Interviewer: The target is a type II toxin-antitoxin system death-on-curing family toxin from Brevibacterium.

Its sequence is: MTIVYLGVEDVIRIHDSEERSGVRDRGILESAVEAPKGGFGGQEYYESLIEKAAALMRGLAQGHPFVDGNKRCAWLSAIVFLQLNDVSIVADQKIAAEFVEITVVKNRGSIAEIAGFLNRHQVLS

The starting minibinder is: EEEEEKIDKEFRQFIIMAIVLRIRMKQSNDPSAAEKYEKELEEQLKKFAKSNPGFSEKELIAIFRLILQ

Folding the sequences together gives this model.
């Protein structure tokens, strides 16, 4: 099964759908976008689609690559990534926003915590 | 109120699916695959419009173009 990844251009378009601010740090943006593919010696750090989405979300939310709208972009980018790979996540918008703001950003949430949240909100399509 | 929350949730799901379908269309090298995704986008648009009669198909197409251009 070939995984469909988002590119930098895709994430910028997702961000622009939510917020009319620019890229603050392109290097951070590029690192966040590539995080799902991260690995060493031909072995990836993140094996599952959910873990890969968590890496993307964490990189965007914690890295703060845009001037504004990083939290919303992080959530939406992770959800779009999963949906491209046939995994559907449905969460109340207020609950999702609070999770990203508090757990992911303020409390420096781990991949395991983010993956756990996404997994709990996965729905069958 | 509850109806506004339902509309907001359905609109978000439509936006997610529109973005997904646009990405799939852009990545397709096969014209029949691209046509399949375009047809599915039309079906998602009709589904959303049927559930939300306050949005016309023309308005939804305009929103789609604005978000994904």
């Amino acid at each position: 099964m070939t995984i469909v990844y988002l590119g930098v251009e895709d994430v910028i378009r997702i961000h622009d759908s939510e917020e009319r601010s620019g890229v603050r740090d392109r290097g951070i943006l590029e690192s966040a976008v590539e995080a799902p593919k991260g690995g060493f010696g031909g072995q990836e750090y993140y094996e599952s689609l959910i873990e890969k989405a968590a890496a993307l979300m964490r990189g965007l939310a914690q890295g703060h690559p845009f001037v504004d709208g990083n939290k919303r972009c992080a959530w939406l980018s992770a959800i779009v990534f999963l949906q491209l790979n046939d995994v559907s996540i449905v969460a109340d918008q207020k609950i999702a926003a609070e999770f990203v703001e508090i757990t992911v950003v303020k409390n420096r949430g781990s991949i395991a915590e983010i993956a756990g949240f996404l997994n709990r909100h996965q729905v069958l399509s | 109120e509850e109806e506004e929350e339902k509309i907001d949730k359905e609109f978000r799901q439509f936006i997610i699916m529109a973005i997904v379908l646009r990405i799939r269309m852009k990545q397709s090298n096969d014209p029949s695959a691209a046509e399949k995704y375009e047809k599915e986008l039309e079906e998602q648009l009709k589904k959303f419009a049927k559930s939300n009669p306050g949005f016309s198909e023309k308005e939804l197409i305009a929103i789609f173009r604005l978000i994904l251009q």

Designer: Structures and outcomes alike come from computer prediction, not from an assay.

Interviewer: Is binding enhanced by changing the binder with V20A and R24Y?

Designer: No, it is predicted to diminish, so the starting design remains the current lead. Binder Val20 rests against the target's Val80, Gln83 and Leu84, while binder Arg24 forms a salt bridge with target Asp86 and a hydrogen bond to the target's Gln83 backbone. Alanine offers less nonpolar surface and tyrosine lacks the charge. Either could matter, but the new complex is too uncertain to read.

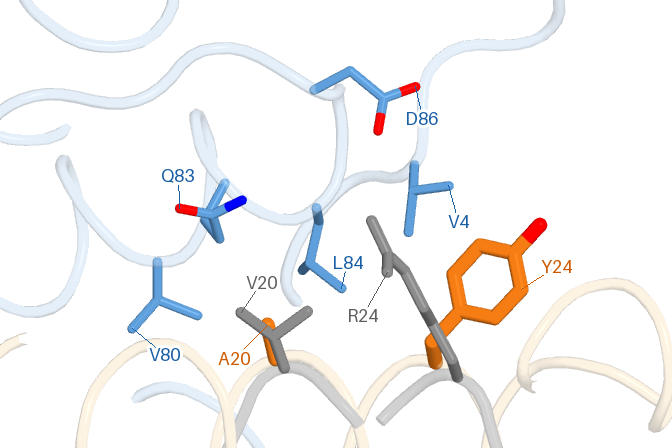
V20A and R24Y, with old side chains gray, new ones orange, and target residues including Val80, Gln83, Leu84 and Asp86 blue. Throughout, dashed lines are the polar contacts of just the one model drawn; some don't hold up in repeat predictions, and the text doesn't count them.

Interviewer: Could I16S, V20Q and Q27V give the binder a tighter hold?

Designer: No, a far looser hold is predicted. In the current lead, binder Ile16 lies against target Leu76, Ile79 and Gln83, while binder Gln27 only grazes the target. No reliable placement emerges for this design, but making binder positions 16 and 20 polar probably suits that largely hydrophobic surface poorly.

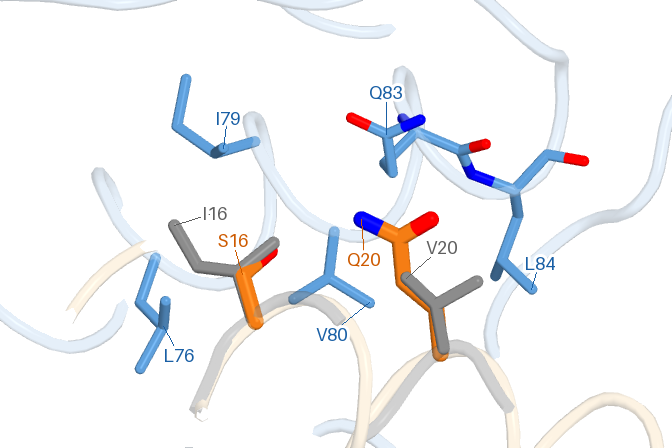
I16S and V20Q laid onto the earlier design's pose, beside target Leu76, Ile79, Val80, Gln83 and Leu84.

Interviewer: What happens to binding if we go with E5R and I19H?

Designer: It improves greatly in the prediction, and this becomes the current lead. Binder Glu5 sits near target Asp92, so arginine plausibly relieves a repulsion, though it makes little contact. Binder His19 keeps isoleucine's packing against target Ile14 and Val80 and adds a hydrogen bond to target Ser17. Elsewhere, binder Arg22 pairs with target Asp10, and the binder's Ile67 backbone bonds to target Arg13. Neither change can take the credit alone.

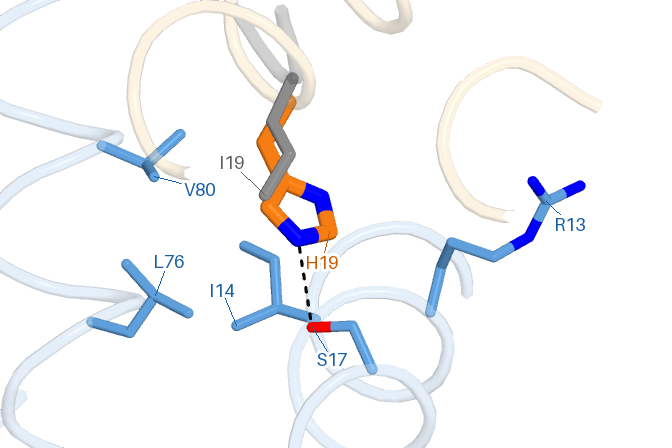
I19H among target Arg13, Ile14, Ser17, Leu76 and Val80.

Interviewer: I'm thinking about V20E with I67V. Worth it?

Designer: Probably not; binding is predicted to fall sharply, with no dependable pose. Glutamate puts a charge where binder Val20 meets target Gln83 and Leu84, and burying it is likely costly. Binder Ile67 bonds through its backbone, which valine shares, so its part is less clear.

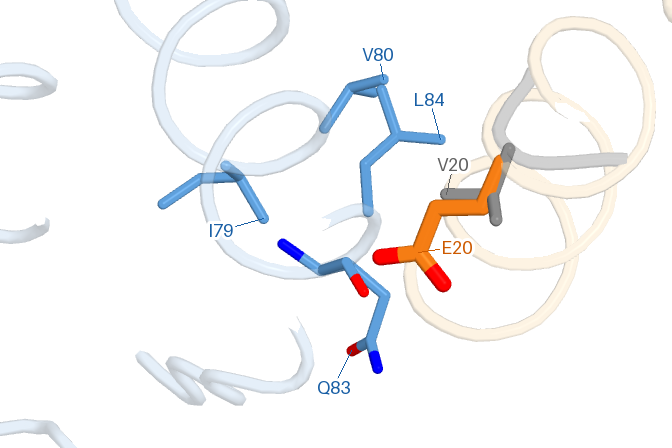
V20E laid onto the earlier design's pose, beside target Ile79, Val80, Gln83 and Leu84.

Interviewer: Is binding enhanced by R12F with Q27R?

Designer: Yes, it is predicted to be enhanced, and both changes join the current lead. Binder Arg12 gives up a salt bridge to target Glu18 and a hydrogen bond to target Gln93, but phenylalanine settles against the target's Trp75, Leu76 and Gln93, a patch that appears to suit an aromatic ring. Binder Arg27 reaches farther than glutamine, bonding to the target's Tyr5 backbone and pairing with target Asp10, which binder Arg22 releases.

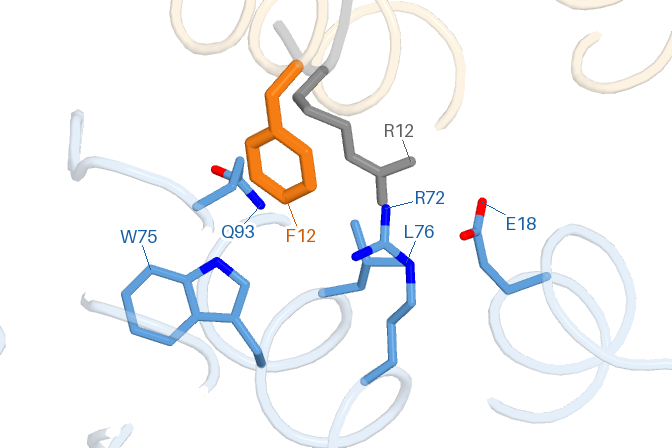
R12F beside target Glu18, Arg72, Trp75, Leu76 and Gln93.

Interviewer: Could K9N, I15L and S28T tighten the hold?

Designer: No, the predicted hold stays similar, so the current lead stands. Binder Lys9 lies along target Val90, Ala91 and Asp92, whereas asparagine hydrogen-bonds to the target's Asp92 and Gln93 backbone. Binder Leu15 keeps target Leu76 and adds target Glu18, and binder position 28 has no lasting contact. The gains and losses may cancel.

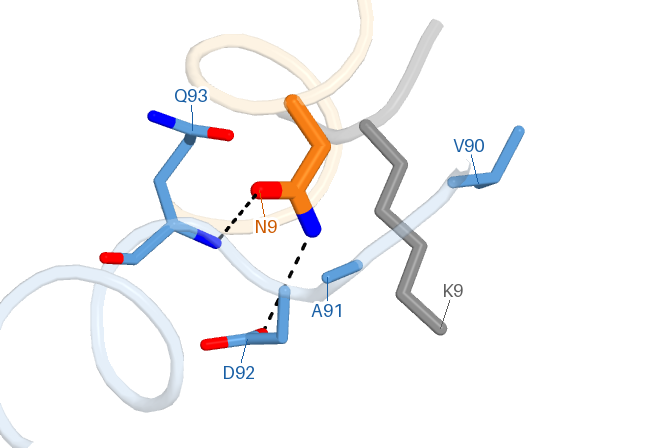
K9N beside target Val90, Ala91, Asp92 and Gln93.

Interviewer: What happens with F12V and Q69I?

Designer: Predicted binding gets weaker. Binder Val12 still meets target Gln93 but loses target Trp75 and Leu76, presumably because it is too short. At the binder's tail, Gln69's backbone hydrogen bond to target Arg13 gives way to a glancing contact.

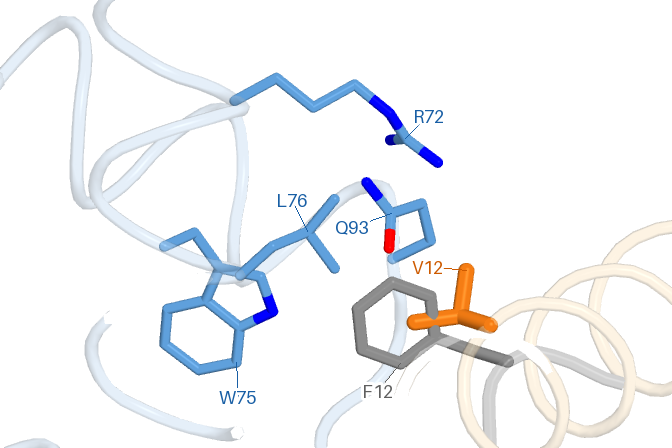
F12V beside target Arg72, Trp75, Leu76 and Gln93.

Interviewer: How about I16V, E38K and S51A? Are they worth it?

Designer: Probably, yes. A gain in binding is predicted, making this the current lead. Binder Val16 keeps target Ile79, Val80 and Gln83 but lets go of target Leu76, while binder Phe12 now also reaches target Ile79. The smaller neighbour may let the ring sit better. Binder positions 38 and 51, in the second helix, make no steady target contact, though they could contribute indirectly.

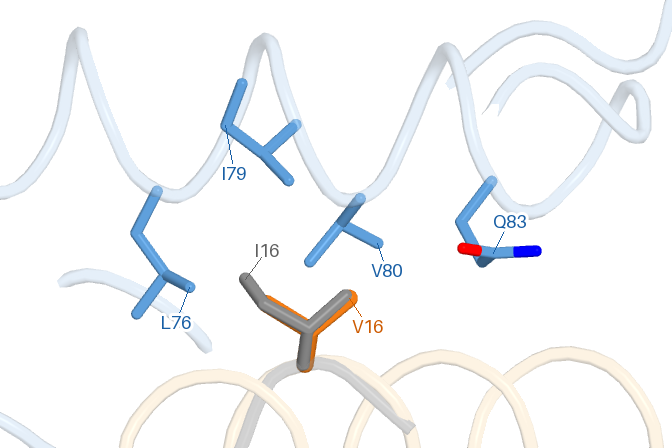
I16V beside target Leu76, Ile79, Val80 and Gln83.

Interviewer: Is binding enhanced in the design with F12W and V20L?

Designer: No, it is predicted to be greatly diminished. Binder Trp12 adds target Glu18 and Arg72 but loses target Ile79, and binder Leu20 has the same partners as valine. Despite new contacts elsewhere, binder Lys9 leaves the target's loop at Val90 to Asp92. The added bulk at either position may disturb how the helix sits.

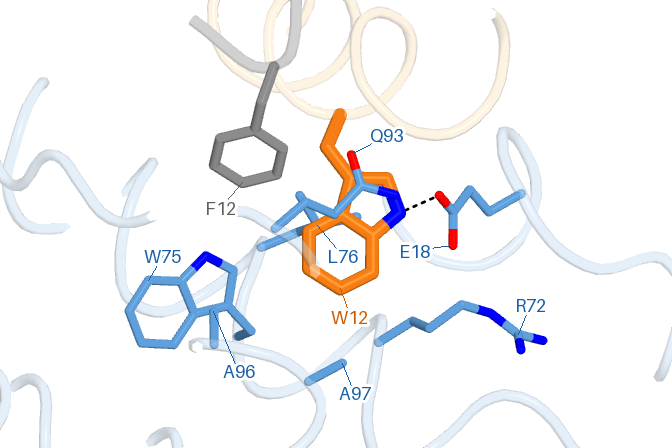
F12W among target residues including Glu18, Arg72, Trp75, Leu76 and Gln93.

Interviewer: Could I15L, V20A and R24H give a tighter hold?

Designer: No, the modelled hold is far looser. Binder position 15 loses target Leu76, and binder Ala20 keeps target Leu84 but not Gln83. Binder His24 leans on that same leucine in place of arginine's salt bridge to target Asp86. The binder's Ile67 backbone bond also goes, so several losses probably add up.

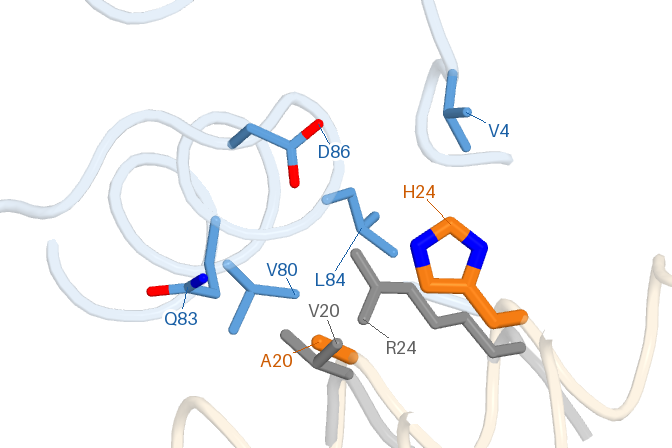
V20A and R24H beside target Val4, Val80, Gln83, Leu84 and Asp86.

Interviewer: What happens if we go with K9N and I67V?

Designer: Binding is predicted to weaken. Binder Asn9 again makes its two hydrogen bonds, but lacks lysine's contact with target Val90 and Ala91. Binder Val67 loses the backbone bond to target Arg13 and only brushes target Ser17. Since an earlier K9N design comes out even, I suspect that lost bond, though the backgrounds differ.

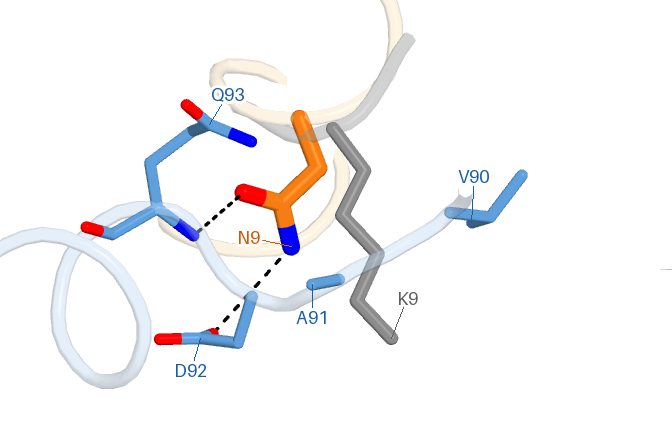
K9N with target Val90, Ala91, Asp92 and Gln93.

Interviewer: Is I15L with A34K worth considering?

Designer: Probably not; binding is expected to fall. Binder position 15 trades target Leu76 for Glu18, seemingly a poorer partner for a nonpolar side chain, and binder Lys9 loses target Ala91 and Asp92. Binder position 34 has no lasting contact either way.

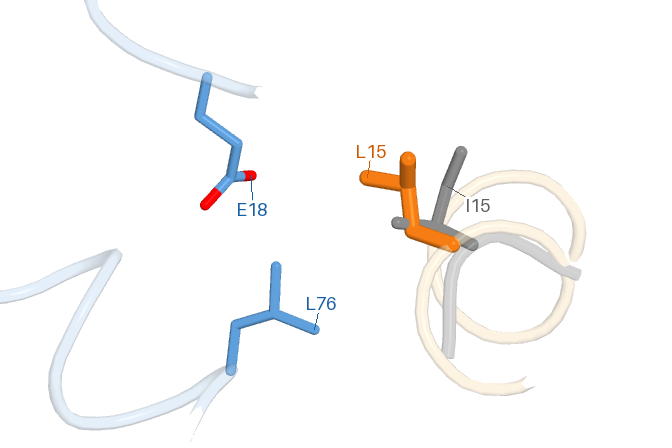
I15L beside target Glu18 and Leu76.

Interviewer: Is binding enhanced by K9N with N52I?

Designer: No, it is much diminished in the prediction. Binder Asn9 replaces lysine's packing with just a hydrogen bond to the target's Gln93 backbone. Binder position 52 sits in a loop with no steady target contact. Isoleucine might strain that loop, but the contacts don't explain so large a drop.

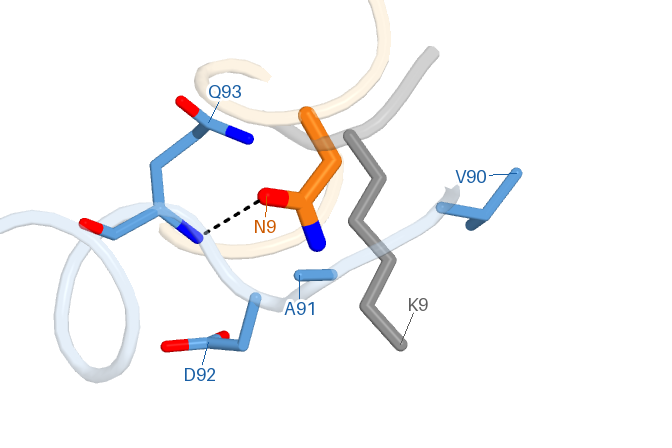
K9N next to target Val90, Ala91, Asp92 and Gln93.

Interviewer: Could I15L and R24K tighten the hold?

Designer: No, a looser hold is predicted. Binder Leu15 keeps target Leu76 here. Binder Lys24, though still positive, rests on target Leu84 instead of pairing with Asp86, and binder Lys9 loses its loop contacts. Arginine's reach and shape may matter as well as its charge.

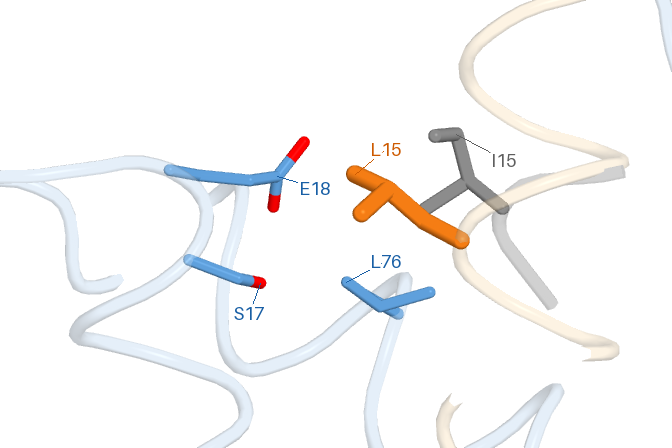
I15L beside target Ser17, Glu18 and Leu76.

Interviewer: What happens to binding with R22G and R27V?

Designer: It gets far weaker in the prediction, and the binder shifts position. Glycine removes binder Arg22 from beside the similarly charged target Arg13, but sacrifices their packing and tends to destabilize helices. Binder Val27 loses arginine's links to the target's Tyr5 backbone and Asp10, which plausibly anchor this end of the helix.

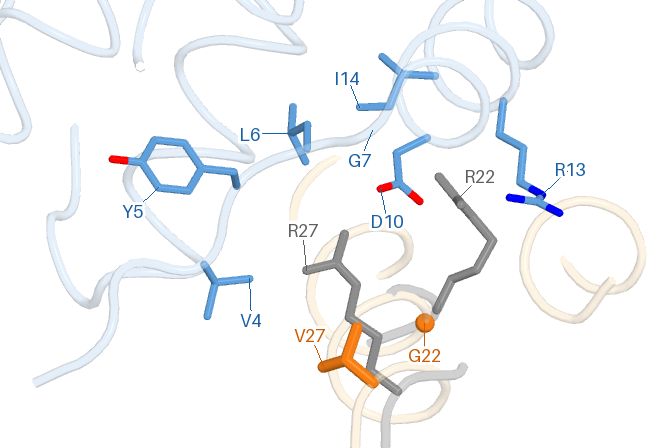
R27V and R22G with target residues including Tyr5, Asp10 and Arg13.

Interviewer: I'm thinking about A49S and L66V. Worth it?

Designer: Probably not; predicted binding falls. Binder position 66, in the third helix, goes from grazing target Arg13 to resting on target Ser17, while binder position 49 has no steady contact. The cost may lie elsewhere: binder Lys26 loses a salt bridge to target Asp10, and binder Gln69 its backbone bond to target Arg13.

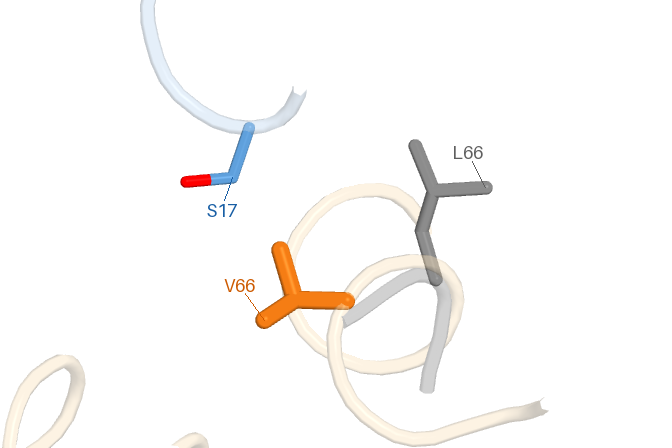
L66V beside target Ser17.

Interviewer: Is binding enhanced by A34K with E42Q?

Designer: No, it is predicted to diminish. Both positions lie in the binder's second helix, without lasting target contact before or after, so the contacts offer no explanation.

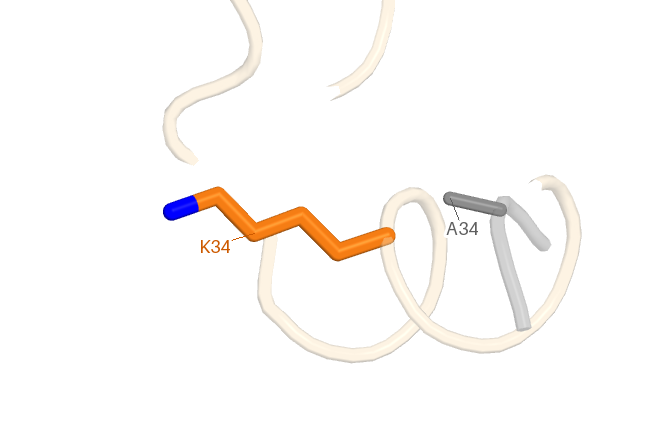
A34K, with no target residue close enough to be drawn.

Interviewer: Which design comes out best overall?

Designer: The one carrying E5R, R12F, I16V, I19H, Q27R, E38K and S51A, which has a confidently modelled interface and is predicted to bind far better than the start.

Its sequence is: EEEERKIDKEFFQFIVMAHVLRIRMKRSNDPSAAEKYKKELEEQLKKFAKANPGFSEKELIAIFRLILQ

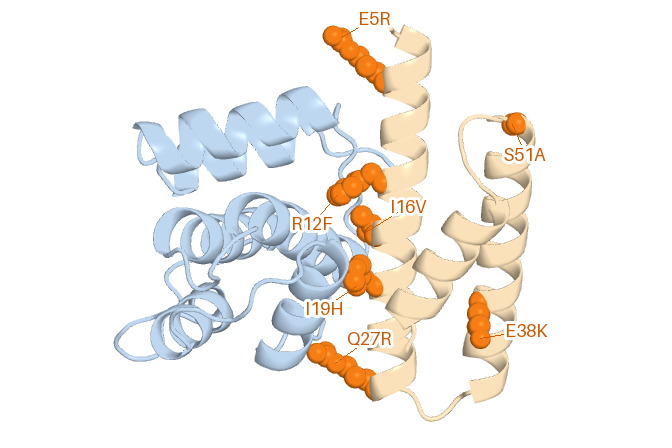
The whole final complex, with the target pale blue, the binder pale orange and side chains that differ from the start as orange spheres.

Interviewer: So what does this target want from a binder?

Designer: The predictions favor a helix with closely fitted nonpolar side chains facing the target's stretch from Trp75 to Leu84: binder Phe12, Ile15, Val16 and Val20. Beside them, binder His19 combines packing with a hydrogen bond to target Ser17.

Around that core, they favor long, positive side chains. Binder Arg5 and Lys9 meet the target's Asp92 loop, binder Arg24 pairs with target Asp86, and binder Lys26 and Arg27 pair with target Asp10. The binder's backbone at Ile67 and Gln69 holds target Arg13.

They argue against valine or tryptophan at binder position 12, smaller, larger or polar replacements for binder Val20, and giving up binder Arg24 or Arg27. No design with K9N or I15L shows a predicted gain, and changes away from the interface aren't necessarily harmless. Since every design combines changes, each preference at a single position remains an inference.